Student: A tryptophan lies on a strand of UPF0235 protein MICA_1917 from Micavibrio aeruginosavorus, in the site where a nanobody is modelled to sit.

The target sequence is: MARNNDLNGAVLHIRLSPGASSDGFRGWMTDEQGRDVLKISVTAIAENGKANEALIKLLSKTLKHPKTAIEIRSGHTDRNKVLYFDGLAADTLASRLPR

The starting nanobody is: EVQLQASGGGLVQAGGSLRLSCAASGRTSSLFRMAWFRQAPGKEREFVTAINLIGGTPSYTDSVKGRFTISRDNAKNTVYLEMNSLKPEDTAVYYCATILGYSPPPVSDESSYNYWGQGTQVTVSS

Here is the predicted structure of the unmutated complex.
Amino acid sequence: MARNNDLNGAVLHIRLSPGASSDGFRGWMTDEQGRDVLKISVTAIAENGKANEALIKLLSKTLKHPKTAIEIRSGHTDRNKVLYFDGLAADTLASRLPR
Amino acid sequence: EVQLQASGGGLVQAGGSLRLSCAASGRTSSLFRMAWFRQAPGKEREFVTAINLIGGTPSYTDSVKGRFTISRDNAKNTVYLEMNSLKPEDTAVYYCATILGYSPPPVSDESSYNYWGQGTQVTVSS
Repeated sequence: MARNNDLNGAVLHIRLSPGASSDGFRGWMTDEQGRDVLKISVTAIAENGKANEALIKLLSKTLKHPKTAIEIRSGHTDRNKVLYFDGLAADTLASRLPR
Repeated sequence: EVQLQASGGGLVQAGGSLRLSCAASGRTSSLFRMAWFRQAPGKEREFVTAINLIGGTPSYTDSVKGRFTISRDNAKNTVYLEMNSLKPEDTAVYYCATILGYSPPPVSDESSYNYWGQGTQVTVSS
């Protein structure tokens, strides 16, 4: 049986603030589960998937990664989201995230 | 490659204070998070505290909240652990650890750290 190591992509925990005054990265926080979480704001409102679309667009641009290869794995309707970047190495994700 | 040097341990009486330092050298420009773990004799190593070097808030294990404070000096690539109101139960070897770049596992998980210092002994006498 193959080992359950996923080397085909990268995971990112984020907290999304929709309806903000501007799009952007708002720094890091530690959540209740003890994980580092990247705070992200988008001007799009949390309606009809608009905030999620804006989030994916922003991350696609920042990480130089296709929108179609970015998946919301959990938290589609929640501010706290887990994203998956199919075909992006974890080290590459880490190097391209804002500091 | 990153090297970590922990220092500042010693012998103190219960109720006393110590300040530990963890200095990083080598490829320090990508330092993301630094943490302290501790291991008492005959016990498993346990998480004490961590700080995100890019502006995240510190995390603490419950038994040290209010007594220990982690801080950083990014210019020196150094984190500090101020330990106050020390108890005999705090006796342990204290290890610092770090990760380069973002890591998804919890900050308390040893597997989220790739580089470890040698440790510094803290002994709290009653």

How do they meet?

Tutor: Every structure and binding effect here is a computed prediction, and nothing is measured. Numbering runs sequentially along each chain, and your tryptophan is target W28. Binder F32, N52, I54 and Y102 rest against it, while binder R33 and N52 make polar contacts with target D36. The nanobody's CDR3 loop also runs past target V11, G34 and R35. We compare each mutant with the parent, meaning the best design so far.

Student: What happens with N52D in CDR2 and P105D in CDR3?

Tutor: The modelled interaction gets far weaker, and no reliable pose emerges. Binder N52 hydrogen-bonds to target D36 in the parent, while P105 only grazes target R35. An aspartate at 52 plausibly repels D36, though the two swaps aren't separated.

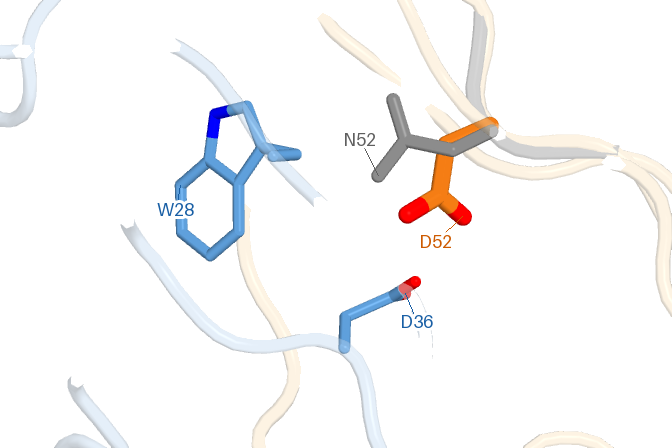
N52D is laid onto the parent's pose near target W28 and D36, with the old side chain gray, the new one orange and target residues blue. Only one of the repeated predictions is pictured each time, with dashes for its possible hydrogen bonds; only those that persist from model to model count as bonds in the text.

Student: What about F32L in CDR1?

Tutor: This gives a much weaker modelled interaction, without a dependable pose. The parent's phenylalanine lies against target W28 and D36. Leucine is also hydrophobic, but probably cannot fill the space of that flat ring.

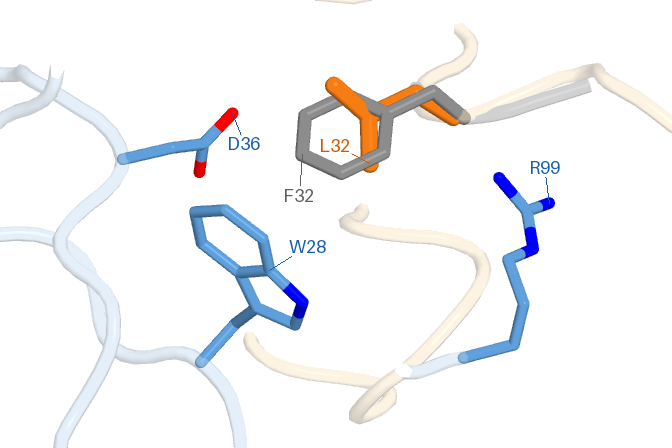
F32L is overlaid on the parent's pose beside target W28, D36 and R99.

Student: And L31I, I54F and Y102F, one in each CDR?

Tutor: Together they weaken the modelled interaction greatly. Binder position 31 loses its backbone hydrogen bond to target R99. F102 stays among hydrophobic residues but, lacking the hydroxyl, loses the bond to target H13's backbone. New contacts, from binder F54 to target A94 and binder R27 to target D91, evidently don't compensate.

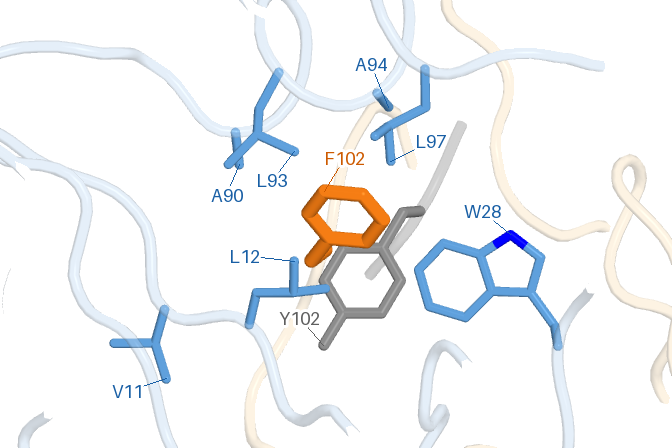
Y102F is shown among target L12, W28, L93, A94 and L97.

Student: What does R33S do in CDR1?

Tutor: The modelled interaction becomes far weaker, and the nanobody has no settled placement. Binder R33 forms a salt bridge with target D36. Serine has neither the charge nor the reach, which suggests that this bridge is an anchor.

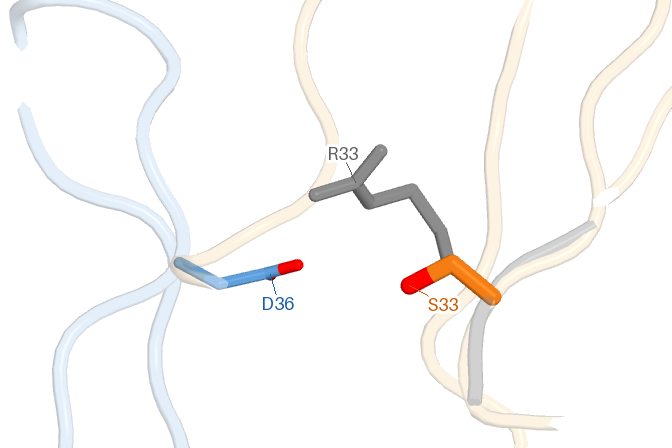
R33S is placed on the parent's pose next to target D36.

Student: How about L31D in the same loop?

Tutor: It leaves the modelled interaction much weaker and the pose uncertain. Binder L31 bonds to target R99 through its backbone, which aspartate could also do, so that contact doesn't explain the result.

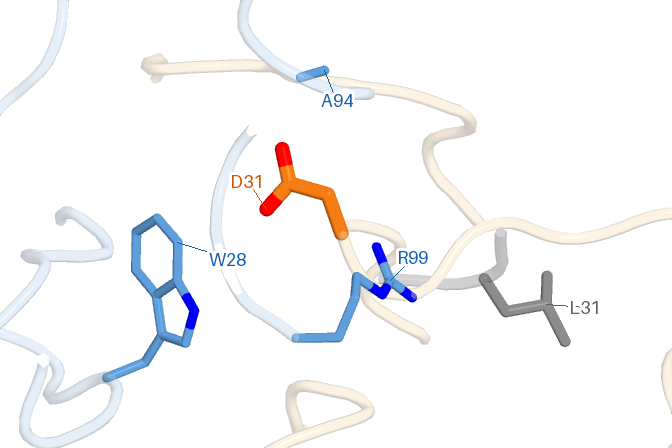
L31D is laid onto the parent's pose near target W28, A94 and R99.

Student: What of I54W in CDR2 with G101L in CDR3?

Tutor: The modelled interaction gets stronger, and this mutant becomes the parent. Binder W54 keeps isoleucine's contacts with target W28 and R99 and adds P98. Where glycine hardly reaches target A94, L101 rests on both A94 and D91. Binder N52 slips off target W28, but the added bulk at either site, or both, probably fills spare room.

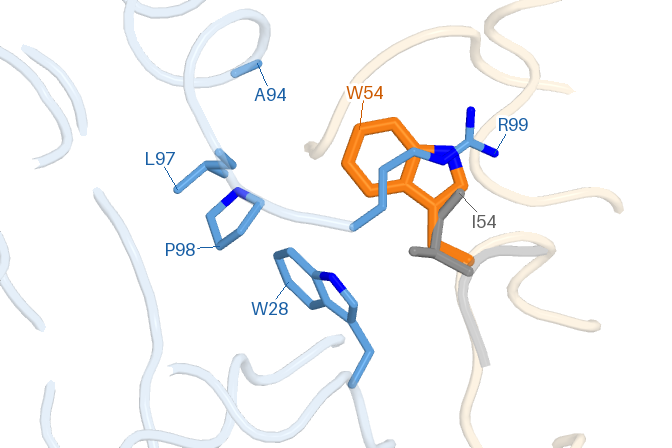
I54W is shown with target W28, A94, L97, P98 and R99.

Student: And P105L in CDR3?

Tutor: That strengthens the modelled interaction, so it is carried forward. Leucine only brushes target R35, just as proline does, and the contacts offer no explanation for the gain.

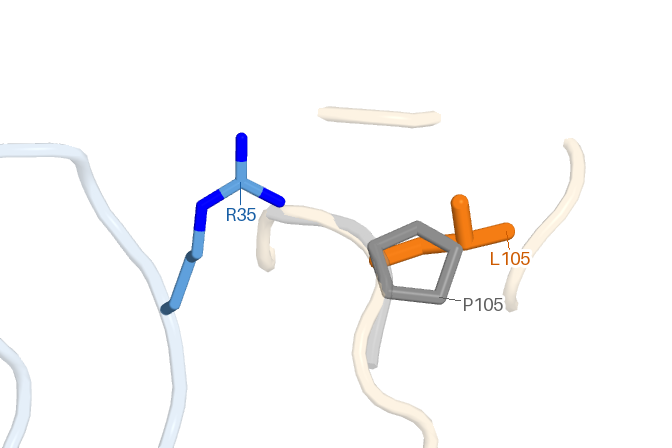
P105L appears beside target R35.

Student: What comes of T57S in CDR2?

Tutor: The modelled interaction is essentially unchanged, and the parent stays. Either side chain only skims target T30, so threonine's extra methyl group seems to matter little.

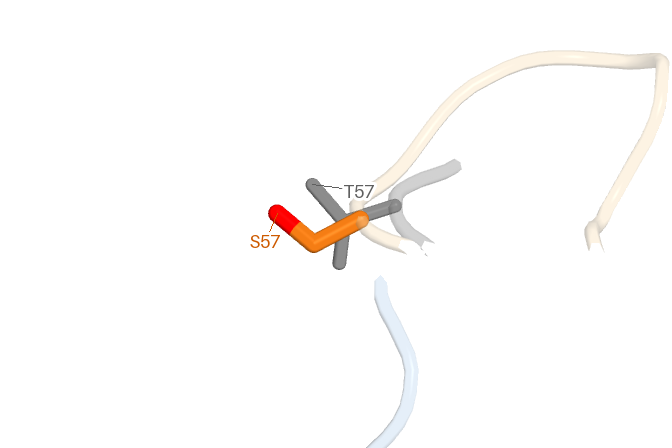
T57S is shown with no target residue near enough to draw.

Student: Suppose W54F comes with Y102F and P106A in CDR3?

Tutor: Then the modelled interaction is far weaker. Binder F54 keeps target R99 but gives up W28 and P98. F102 loses the bond to target H13, though its backbone finds target N4, and A106 lacks proline's snug contact with target R35. Binder N52 also loses its bond to target D36. Any of these losses could contribute.

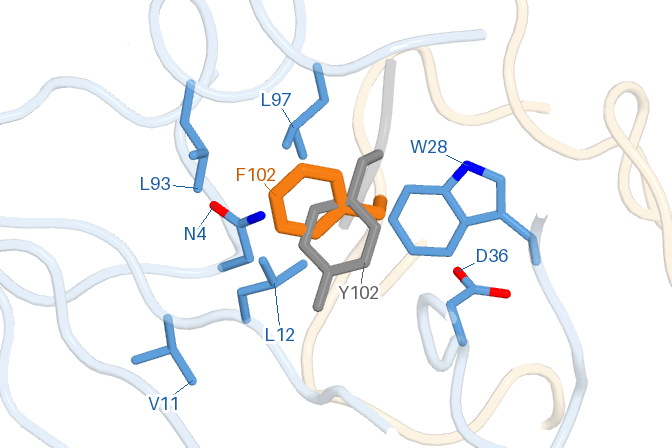
Y102F is shown with target N4, L12, W28, D36, L93 and L97.

Student: How do S30F in CDR1 and G56Y in CDR2 fare?

Tutor: They make the modelled interaction much weaker. Both positions start with little contact and gain more: F30 meets target A94, while Y56 lies on target W28 and M29 and hydrogen-bonds to T30. But the nanobody shifts, breaking binder N52's bond to target D36 and pulling W54 off target P98. The new contacts seem to cost better ones.

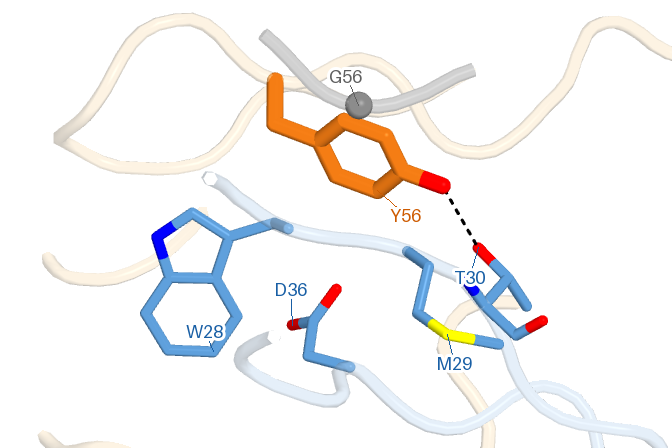
G56Y is shown near target W28, M29, T30 and D36.

Student: What does F32L do in the current parent?

Tutor: Again the modelled interaction weakens sharply. Leucine loses the ring's contact with target W28 and scarcely reaches D36, and binder W54 leaves target P98. This supports the idea that position 32 needs a ring's size and shape.

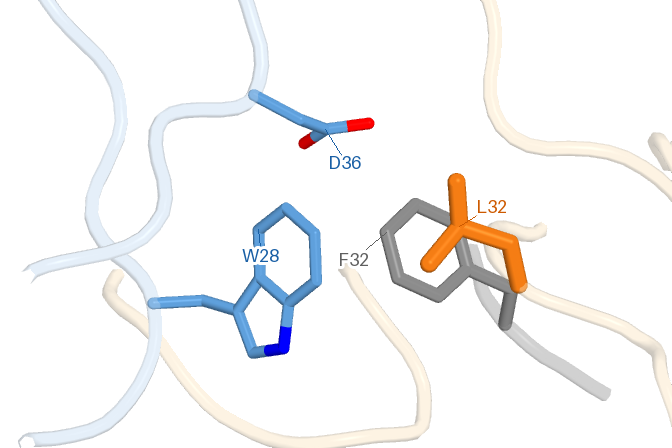
F32L appears beside target W28 and D36.

Student: And R33E, with D109S in CDR3?

Tutor: A far weaker modelled interaction results, with no trustworthy pose. Binder D109 has no steady contact to lose, whereas R33E replaces the salt bridge partner of target D36 with a like charge. Given R33S, that swap is the likelier cause.

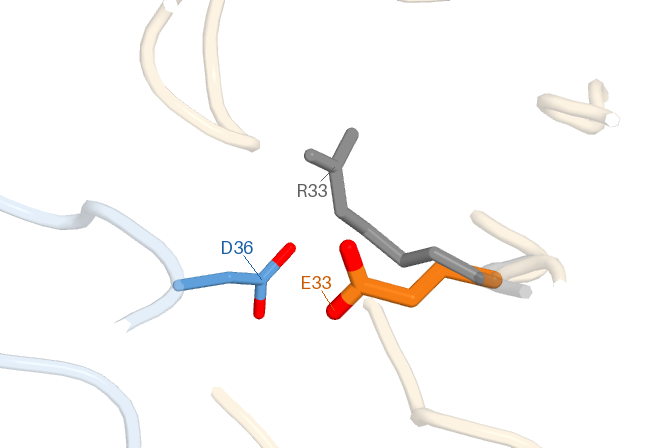
R33E is overlaid on the parent's pose next to target D36.

Student: What about F32Y, T57S and L101R together?

Tutor: The modelled interaction grows stronger, and all three pass into the new parent. Binder Y32 keeps a ring against target D36 and adds a hydrogen bond to it, though it no longer rests on W28. R101 retains leucine's contact with target A94 and forms a salt bridge with D91 in the target's helix. S57 still only skims target T30. The new polar pairings are plausible causes, but neither is tested alone.

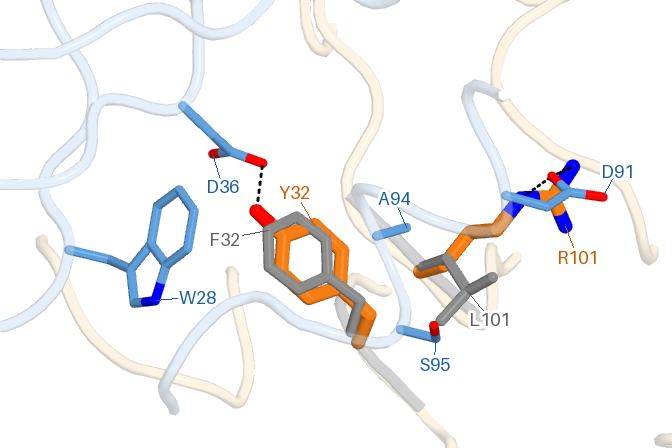
L101R and F32Y are shown with target W28, D36, D91 and A94.

Student: What happens with Y32G, plus G55K and G56L in CDR2?

Tutor: The modelled interaction turns much weaker. Glycine at 32 loses tyrosine's hold on target D36. The parent's two glycines lightly touch target W28; now K55 leans on target M29, L56 finds no lasting partner, and the pose moves. Losing the ring and crowding CDR2 may both hurt.

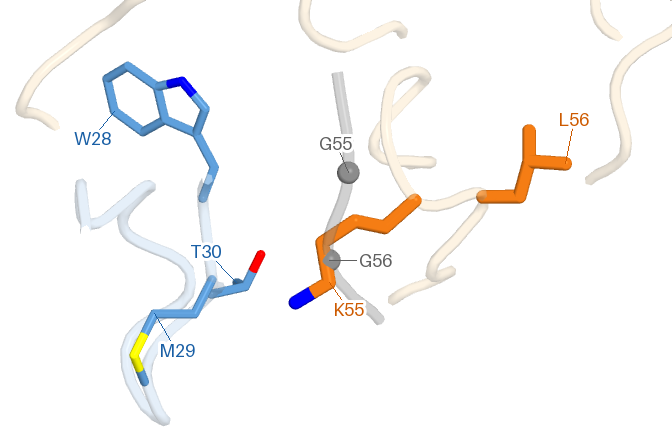
G55K and G56L are shown near target W28, M29 and T30.

Student: And S57N, Y102F and P106F?

Tutor: These weaken the modelled interaction greatly, leaving no reliable pose. In the parent, S57 is peripheral, Y102 bonds to target H13's backbone and P106 sits against target R35. The missing hydroxyl or the bulk at 106 could be responsible.

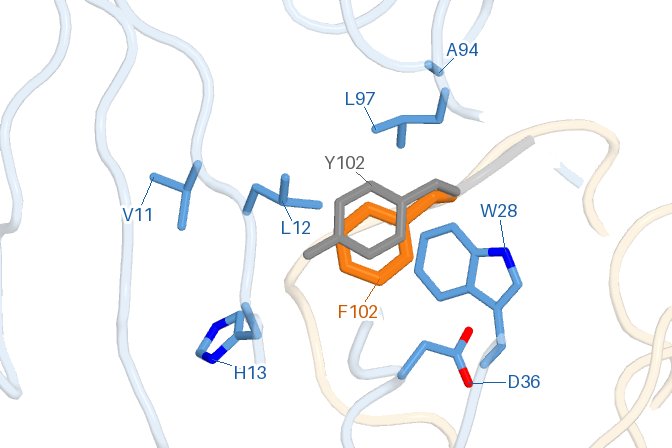
Y102F is laid onto the parent's pose among target L12, H13, W28, D36 and L97.

Student: How does P104I in CDR3 do?

Tutor: Its modelled interaction is far weaker. Isoleucine keeps the contact with target V11 and adds H13, but the backbone hydrogen bond to target R35 disappears. Proline's rigid ring may hold the loop in the shape that bond requires.

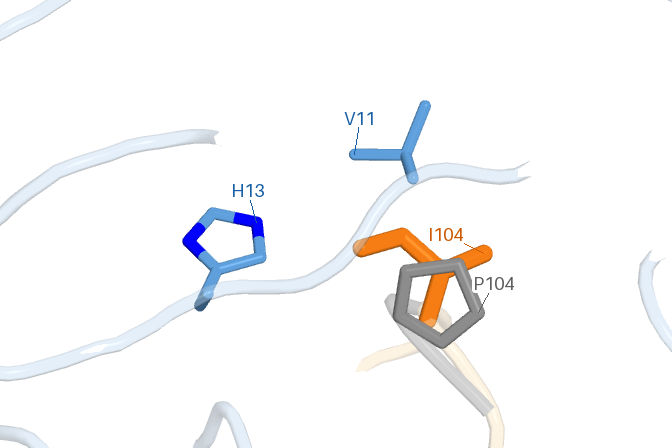
P104I appears with target V11 and H13.

Student: What about Y102V?

Tutor: The modelled interaction gets much weaker, and the placement is unresolved. Binder Y102 nestles among target L12, W28, D36, L93 and L97 while bonding to H13's backbone. Valine is probably too short to fill that pocket, and it has no hydroxyl.

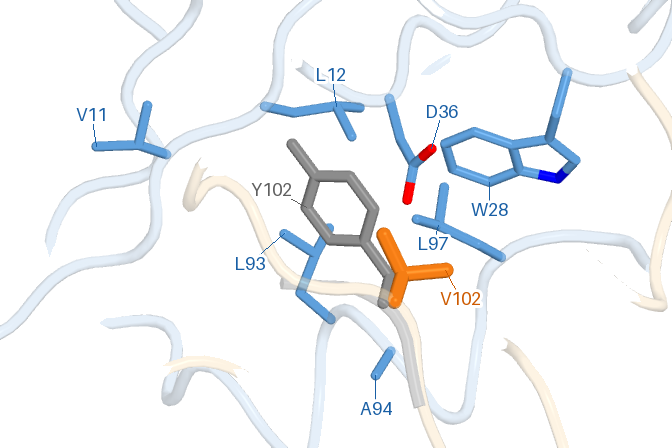
Y102V is placed on the parent's pose among target L12, W28, D36, L93 and L97.

Student: And W54F paired with Y102F?

Tutor: The pair makes the modelled interaction far weaker, with no dependable pose. Both positions stay aromatic, but 54 has less surface to span target W28, P98 and R99, and the ring at 102 cannot hydrogen-bond to target H13. Every mutant containing Y102F fares badly, yet it always has company, so the hydroxyl's importance remains an inference.

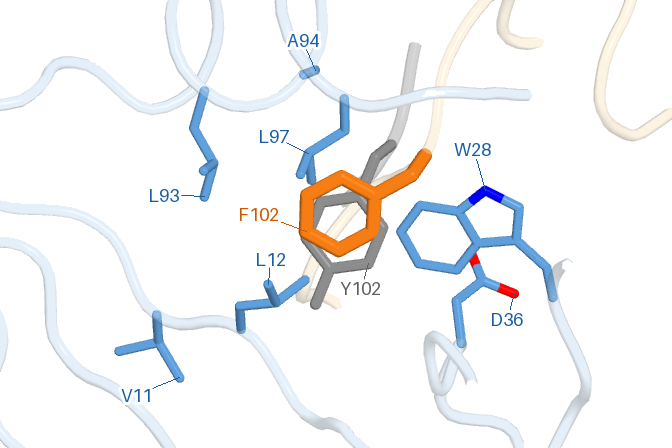
Y102F is overlaid on the parent's pose near target V11, L12, W28, D36, L93 and L97.

Student: Which design is best overall?

Tutor: The one carrying F32Y, I54W, T57S, G101R and P105L. Its modelled interaction is far stronger than the starting nanobody's, and its interface is predicted with confidence.

Its sequence is: EVQLQASGGGLVQAGGSLRLSCAASGRTSSLYRMAWFRQAPGKEREFVTAINLWGGSPSYTDSVKGRFTISRDNAKNTVYLEMNSLKPEDTAVYYCATILRYSPLPVSDESSYNYWGQGTQVTVSS

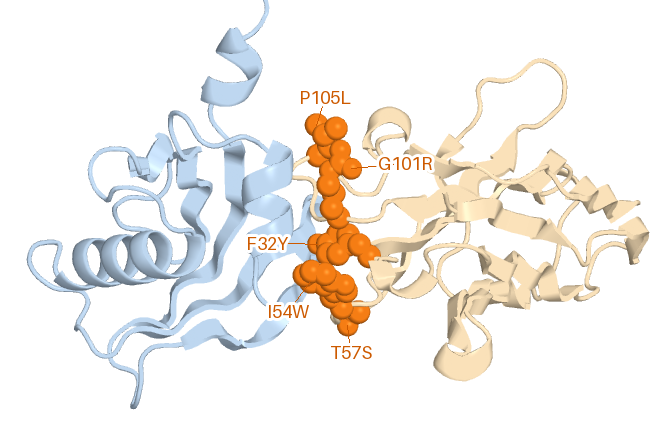
The whole final complex shows the target in pale blue and the binder in pale orange, with side chains that differ from the start as orange spheres.

Student: So what does this target want from a binder?

Tutor: The predictions favor polar partners around target D36: arginine at binder 33, a neutral hydrogen-bonding asparagine at 52, and a ring at 32, where tyrosine adds another bond. Around target W28 they favor large aromatics, with tryptophan at binder 54 reaching target P98 and R99, and tyrosine at 102 filling the hydrophobic pocket and bonding to target H13's backbone. Arginine at binder 101 suits target D91 and A94. Further along CDR3, they favor keeping P104 and P106 beside target R35, with leucine between them and V107's backbone paired with target G34.

They argue against acids facing target D36, aspartate at binder 31, and smaller side chains at 32 or 102. Bulk at binder 56 is also suspect, though it appears only alongside other swaps. Extra contacts are not expected to help when they displace the hydrogen bonds already holding the nanobody in place.